Side-chain preferences of a minibinder against odorant binding protein 4

The target is odorant binding protein 4 from Acrididae, with the sequence: MKSYFAFVFAAVALFAVAKADPAKLKQAVEKCKASENLDSLDGIKANRQPFTSEEKCFLGCMTLDMKFLSADGQYDAASTKQMINNCEHLKDKPDEKSAALAVADDCGKTVTGCNGYCECGPMTVGCLIKGMMAKGYEESFARIDKVLQKLDG

The starting minibinder has the sequence: MTEEEIAYLARLLNFFSSNLSDMSPEEREKMKQALLRLAEKYFKENGSPDIDEKVAIFRKWLDEIEAKNN

Predicted structure:
Amino acid sequence: MKSYFAFVFAAVALFAVAKADPAKLKQAVEKCKASENLDSLDGIKANRQPFTSEEKCFLGCMTLDMKFLSADGQYDAASTKQMINNCEHLKDKPDEKSAALAVADDCGKTVTGCNGYCECGPMTVGCLIKGMMAKGYEESFARIDKVLQKLDG
Amino acid sequence: MTEEEIAYLARLLNFFSSNLSDMSPEEREKMKQALLRLAEKYFKENGSPDIDEKVAIFRKWLDEIEAKNN
């Protein structure tokens, strides 16, 4: 069984959606909590692993909603890059944007063989965050963490 | 350290710990440096005292977690 890189923190695109339209983020969070029967974000907000089945499916639902996954629940690098290109937060940060596009492509090679969105979602989130940190953009973690800590709060 | 500072460092530590088995020694060192920069920036933004000492403590926590997984 592959190790799950289940991280609370979504890619730069999730943070950009929260900054541009926080109401849409809250709606997606409430929709995914309800559809995946997740009562609390506490474990996700604390990055307390291993995640429960409900937490993994929540991350899957969120990554589907953000179009990081295709409708079949698999990681979609082309769609992820389109979301990065549309990210308002990155418009004046060309080096970070270029890194995010490269990470999205790299994750197309590593986020494979997962079984459905509940498994692929957490793997996608983990791969994108780890890739950004490896390229020296660890601020991506801090920005996402700040958004997450405000949810349900 | 305050409870909020400890909670932030714990989230960074959980991130490191959950990735540890999939990183080479070189990748682990680069990740530790990235996490230390995040911790230092957090302390600076919150006006925390004794930042160098707190960052040194966090470095020890990262090294200890790495050692326990070997």

All structures and binding effects described here are computed estimates that would need confirmation by experiment.

The first step edits the binder's first helix with Phe15Trp + Asn19Phe. Phe15 lies against target Phe7, Ile129, Met133 and Phe141, while Asn19 only grazes target Phe7 and Lys130. Set against the starting design, the variant is predicted to bind far better, and it becomes the current lead. Trp15 meets target Asn47, Ile129 and Phe141, and Phe19 covers target Gly126, Ile129 and Lys130. The larger rings probably bury more nonpolar surface, outweighing a lost hydrogen bond from binder Ser18 to target Gln49, although their separate contributions are unknown.

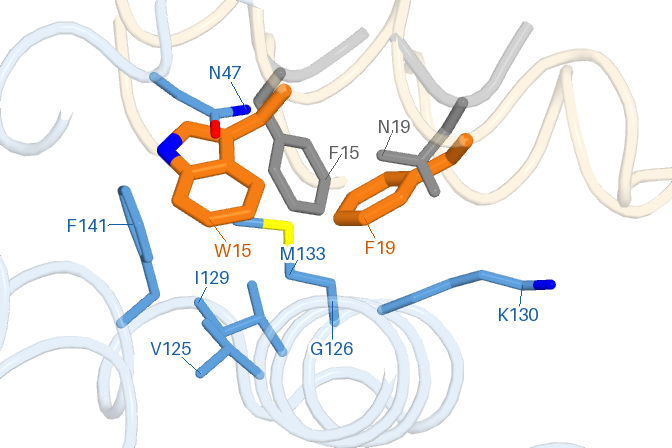
Phe15Trp + Asn19Phe near target Asn47, Gly126, Ile129, Lys130 and Phe141, with old side chains gray, new ones orange and target residues blue. Only one of the repeated predictions is pictured each time, with dashes for its possible hydrogen bonds; the description keeps to bonds found in a majority of the models.

Next comes Arg11Glu + Phe19Tyr. Arg11, in the first helix, touches target Ala46 and Gln149 and forms a salt bridge with Asp145, while Phe19 covers the target's Gly126 patch. The predicted verdict on binding is strongly unfavorable. The binder shifts, Glu11 merely brushes target Met1, and Tyr19 hydrogen-bonds to target Gln49, keeping only Lys130 of its former partners. Reversing the charge that paired with Asp145 is a plausible cause, but the new hydroxyl may also contribute.

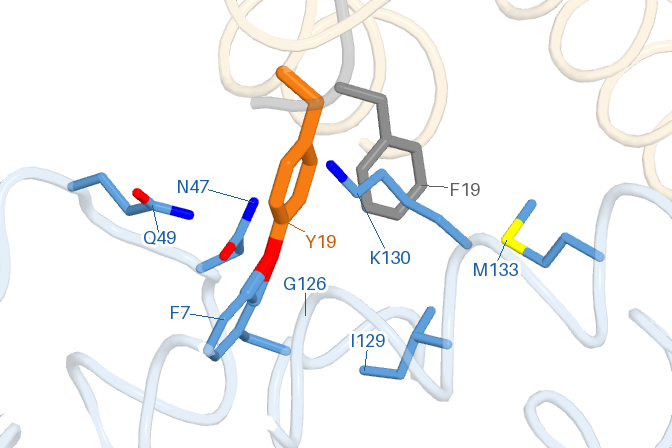
Phe19Tyr near target Gln49, Gly126, Ile129 and Lys130.

In Tyr8Arg + Glu45Lys, the first helix loses a tyrosine that scarcely reaches target Asp145, and the second a glutamate paired with target Lys146. The edits greatly weaken predicted binding. Arg8 remains peripheral, whereas Lys45 brings positive charge close to Lys146, so repulsion probably replaces attraction.

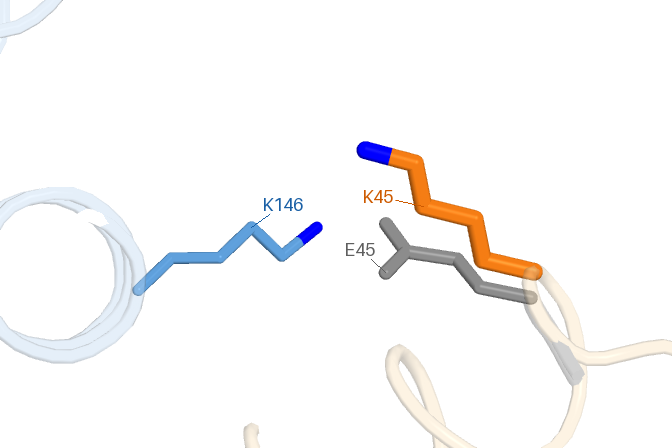
Glu45Lys beside target Lys146.

Leu35Met + Ile57Ala alters a second-helix leucine resting on target Met133 and a third-helix isoleucine with no lasting target contact. Compared with the current lead, the variant's predicted binding is superior, and both edits are carried forward. Met35 still meets Met133, and Ala57 stays off the interface. Flexible methionine may fit more comfortably, but the contacts do not explain the gain.

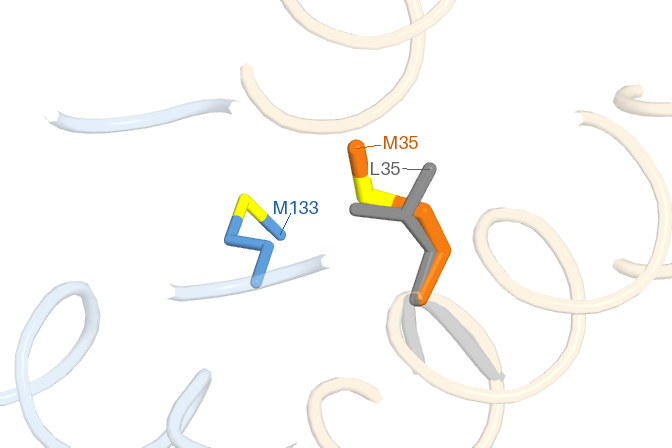
Leu35Met beside target Met133.

The following step is Asn14Ser + Leu38Phe. Asn14, in the first helix, hydrogen-bonds to the backbone of target Ala46 and touches Asn47; Leu38, in the second, lies against target Glu138 and Phe141. The computed verdict is strongly unfavorable. Ser14 bonds to the Asn47 backbone instead, and Phe38 reaches target Met133, Gly136, Tyr137 and Glu138. Binder Arg37 loses its salt bridge to Glu138, suggesting that the ring disturbs the second helix's fit.

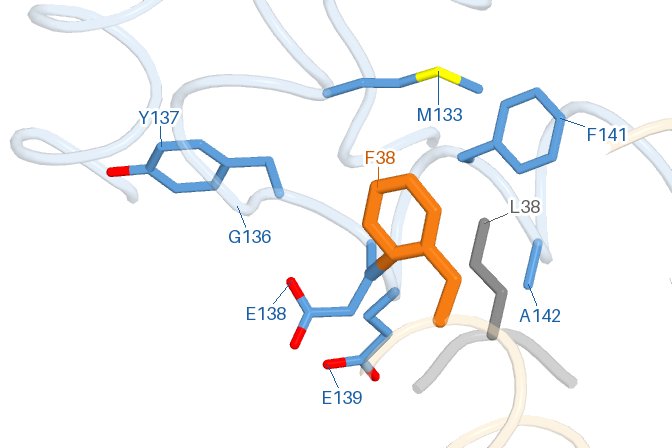
Leu38Phe among target Met133, Gly136, Tyr137, Glu138 and Phe141.

Phe19Tyr + Asp22Ala changes the ring on the target's Gly126 patch and a loop residue whose backbone hydrogen-bonds to target Lys130. The pair sharply weakens modelled binding. Ala22 keeps the backbone bond, but Tyr19 retains only Gly126, losing Ile129 and Lys130. The hydroxyl may suit this patch poorly, and removing a negative charge near Lys130 could add to the cost.

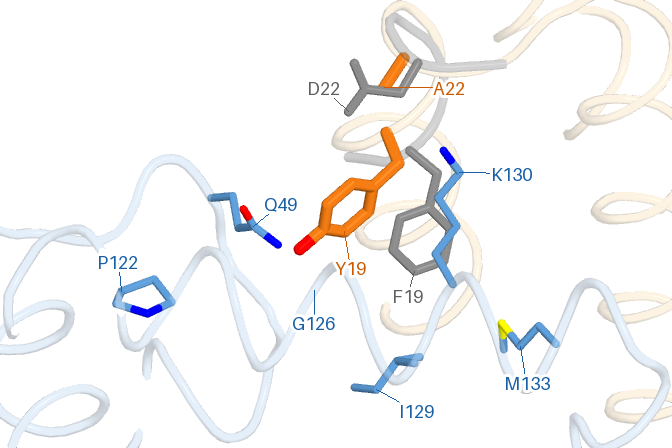
Phe19Tyr + Asp22Ala near target Gly126, Ile129 and Lys130.

Arg11Lys + Leu38His replaces the partner of target Asp145 and the leucine against target Glu138 and Phe141. Set beside the current lead, the variant is predicted to be far inferior. It cannot be placed reliably on the target, so its contacts are unknown. Lysine keeps the charge but lacks arginine's broad hydrogen-bonding group, and histidine is more polar than leucine; either could matter.

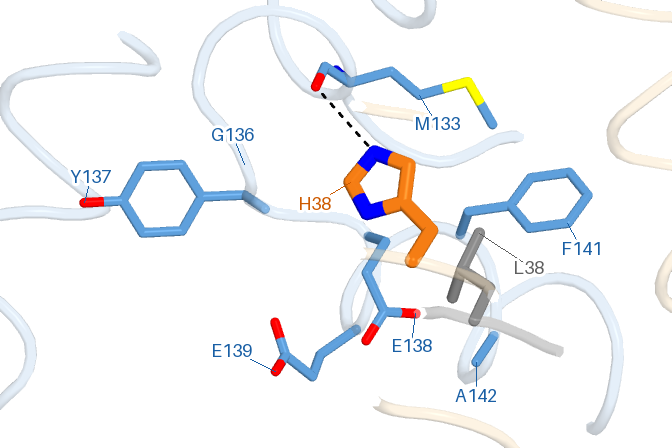
Leu38His with target Met133, Glu138 and Phe141.

Phe19Tyr + Leu38Phe involves the binder's contacts with both the target's Gly126 patch and its Glu138 and Phe141. Here the predicted verdict is heavily unfavorable. Again no dependable binding arrangement emerges. Each edit has already appeared in a much poorer variant, which casts suspicion on both without separating them.

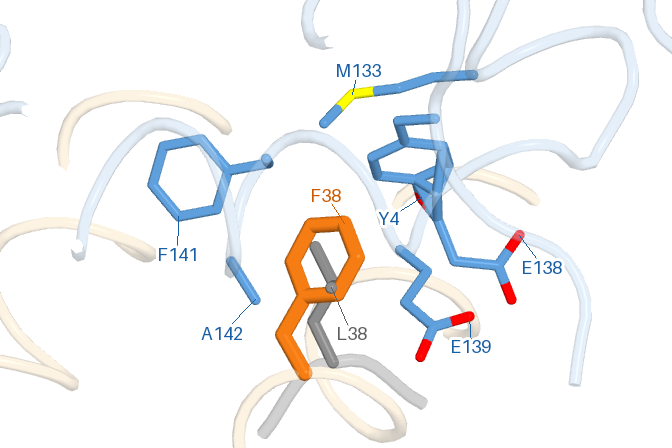
Leu38Phe with target Met133, Glu138 and Phe141.

Trp15Phe + Phe19Thr shrinks the neighboring rings that share target Ile129 and reach Asn47, Phe141, Gly126 and Lys130. The edits greatly reduce predicted binding. Phe15 loses Asn47 while picking up Lys130 and Met133, and Thr19 touches only Lys130. Binder Met23 and Met31 also lose contacts, consistent with the large rings helping to seat the surrounding interface.

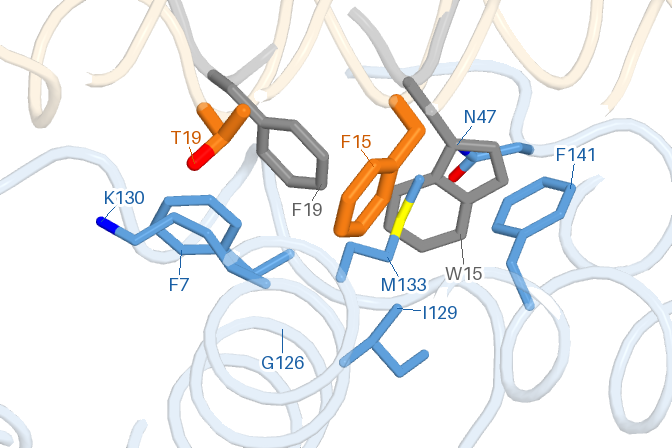
Trp15Phe + Phe19Thr near target Asn47, Gly126, Ile129, Lys130 and Phe141.

Ser18Leu + Arg37Lys changes a first-helix serine that skims target Asn47 and Gln49, and the second-helix arginine paired with target Glu138. Against the current lead, computed binding is inferior. Leu18 settles against Gln49, while Lys37 touches Glu138 without forming the salt bridge. Charge alone may be insufficient there, and leucine may be a poor match for polar Gln49.

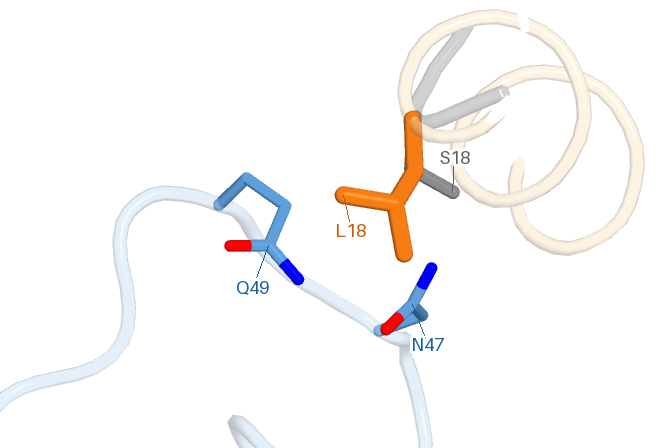
Ser18Leu beside target Asn47 and Gln49.

In Leu12Ile + Glu45Met, the first-helix leucine lies on target Phe141, and Glu45 is by now only marginally in contact with target Lys146. The predicted verdict is neutral, and the current lead is kept. Ile12 preserves the Phe141 contact and Met45 stays marginal, though binder Asn14 loses its bond to target Ala46 and Arg11 gains one to Asn47. A similar aliphatic group seems acceptable at 12, and a neutral residue at 45.

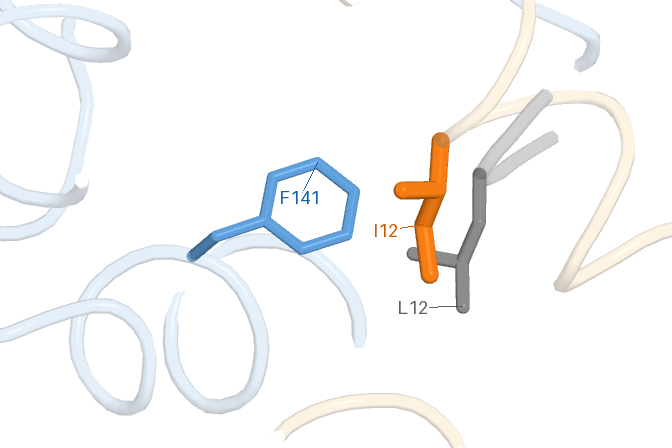
Leu12Ile beside target Phe141.

Ser18His + Ala34Ser enlarges the serine near target Asn47 and Gln49 and a second-helix alanine against target Glu138. The pair weakens predicted binding. His18 contacts Gln49, and Ser34 keeps Glu138 while touching target Met133 and hydrogen-bonding to its backbone. These added contacts do not explain the decline, although burying polar groups can cost more than their bonds return.

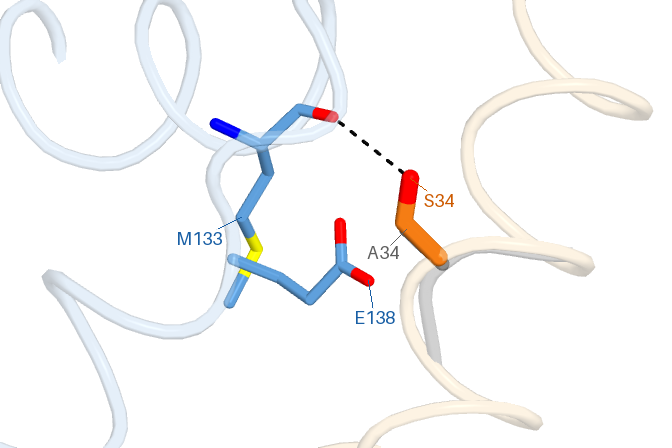
Ala34Ser beside target Met133 and Glu138.

Phe19Tyr + Lys41Leu combines an edit on the target's Gly126 patch with replacement of the second-helix lysine that forms a salt bridge to target Glu139. Relative to the current lead, predicted binding is far inferior. Leu41 touches Glu139 but cannot pair with its charge, and Tyr19 again holds only Gly126. Every variant containing Tyr19 has fared much worse, suggesting that the hydroxyl is unwelcome, though it never appears alone.

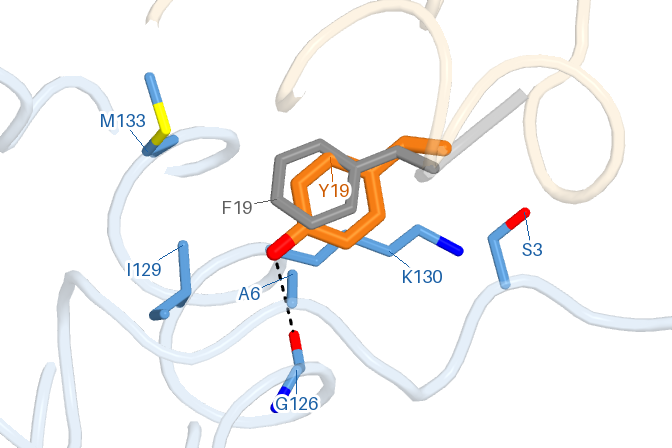
Phe19Tyr near target Gly126, Ile129 and Lys130.

Trp15Met + Ala34His replaces the ring against target Asn47, Ile129 and Phe141 and the alanine against target Glu138. The modelled verdict is strongly unfavorable. Met15 touches only target Met133 and Phe141, while His34 hydrogen-bonds to Glu138 and the Met133 backbone. Binder Phe19 loses target Gly126, and Leu38 loses Phe141. The new bonds apparently cannot offset the poorer nonpolar fit.

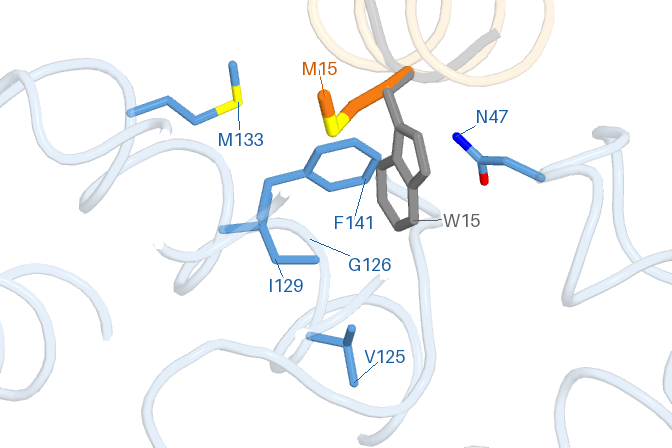
Trp15Met near target Asn47, Ile129, Met133 and Phe141.

Met23Gln + Arg37His changes a loop methionine resting on target Lys130 and the arginine paired with target Glu138. These edits greatly weaken computed binding. Gln23 still touches Lys130, but binder Asp22 loses its backbone bond to it. His37 hydrogen-bonds to target Glu138 and Glu139, yet a mostly uncharged histidine is probably a poor substitute for a salt bridge.

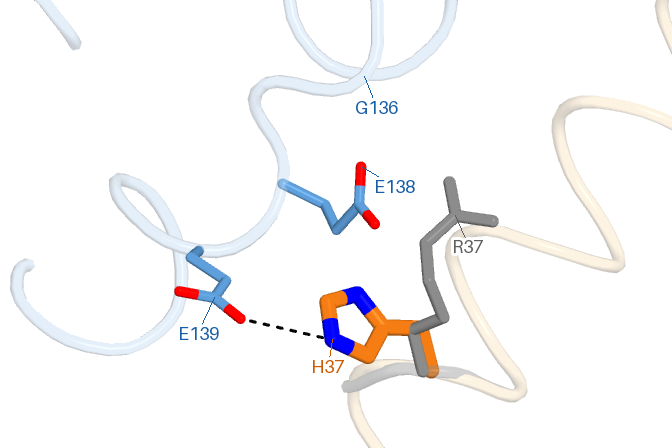
Arg37His beside target Glu138 and Glu139.

Asn14Tyr + Asn69His replaces the asparagine that meets target Asn47 and the Ala46 backbone, along with a third-helix residue lacking steady target contact. Set against the current lead, the variant is predicted to be superior, and both edits are carried forward. Tyr14 gives up the hydrogen bond but spreads across target Asn47, Arg48 and Gln49. Binder Arg11 gains a backbone bond to Asn47 and Trp15 reaches target Val125, while Leu38 loses Phe141. Broader coverage of the target loop is the likelier explanation, since His69 remains off the interface.

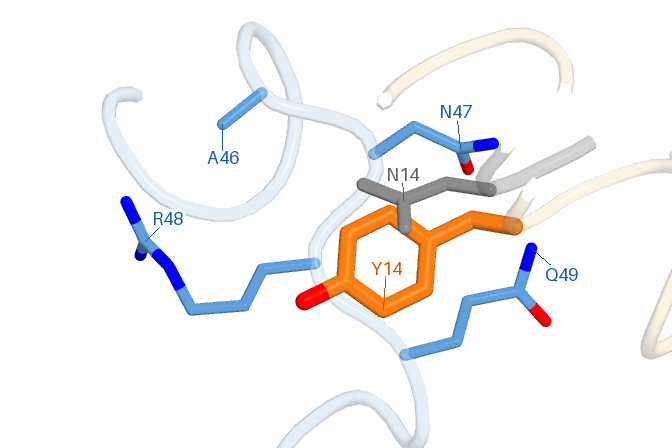
Asn14Tyr beside target Ala46, Asn47, Arg48 and Gln49.

Leu12Phe + Leu38Ala enlarges the leucine on target Phe141 and trims the one on target Glu138. The predicted verdict is strongly unfavorable. Phe12 adds target Met133 and Ala38 keeps Glu138, so the contacts offer little explanation. The ring may crowd the interface, or the alanine may leave a gap.

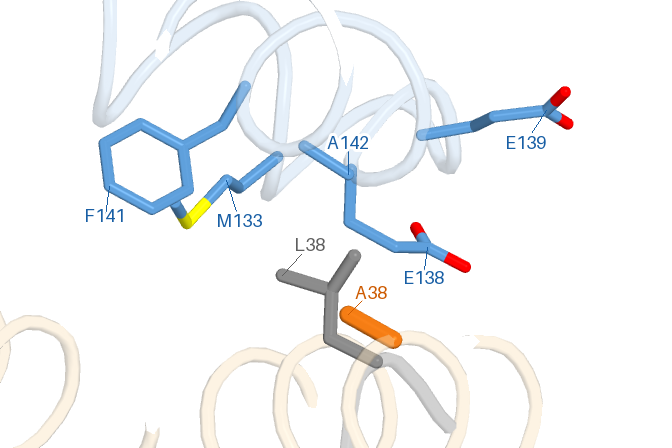
Leu38Ala near target Met133, Glu138 and Phe141.

Phe19Ile + Ala34Ser changes the ring over target Gly126, Ile129 and Lys130 and the alanine against target Glu138. The pair sharply weakens predicted binding. Ser34 keeps Glu138, but Ile19 reaches only Lys130. Binder Trp15 loses target Asn47 and Val125, and Tyr14 loses Gln49. Hydrophobicity alone seems insufficient at 19, where a flat ring may be needed to lie over the glycine.

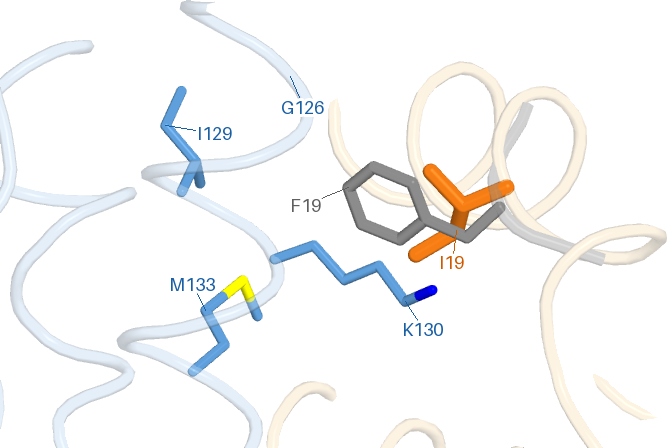
Phe19Ile near target Gly126, Ile129 and Lys130.

The best design overall carries Asn14Tyr + Phe15Trp + Asn19Phe + Leu35Met + Ile57Ala + Asn69His. It has a confidently modelled interface and is predicted to bind far better than the starting design. Its sequence is: MTEEEIAYLARLLYWFSSFLSDMSPEEREKMKQAMLRLAEKYFKENGSPDIDEKVAAFRKWLDEIEAKHN

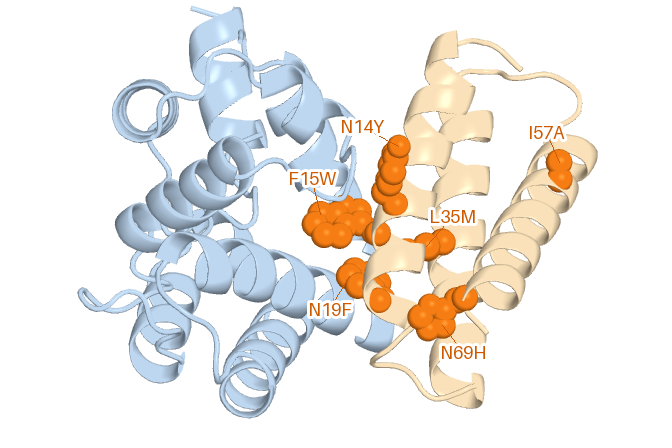
The whole final complex, with the target pale blue, the binder pale orange and side chains differing from the start as orange spheres.

Although every edit was tested with a partner, the predictions consistently favor an aromatic center on the binder's first helix. Trp15 spans target Asn47, Val125, Gly126, Ile129 and Phe141, Phe19 covers target Gly126, Ile129 and Lys130, and Tyr14 lies along the target loop from Asn47 to Gln49. Around them, the favored side chains are leucine or isoleucine at 12 against target Phe141, methionine at 35 against target Met133, leucine at 38, and small residues at 18 and 34. The binder's Asp22 and Met23 hold target Lys130, while its Arg11, Arg37 and Lys41 supply positive partners for target Asp145, Glu138 and Glu139, respectively.

The predictions argue against smaller residues at 15, tyrosine or nonaromatic residues at 19, rings or alanine at 38, and positive charge facing target Lys146. They also discourage giving up any of those salt bridges, even by exchanging arginine for lysine. Extra hydrogen bonds repeatedly accompany poorer predicted binding, so the modelled preference is for well-fitted nonpolar surface bordered by complementary charges.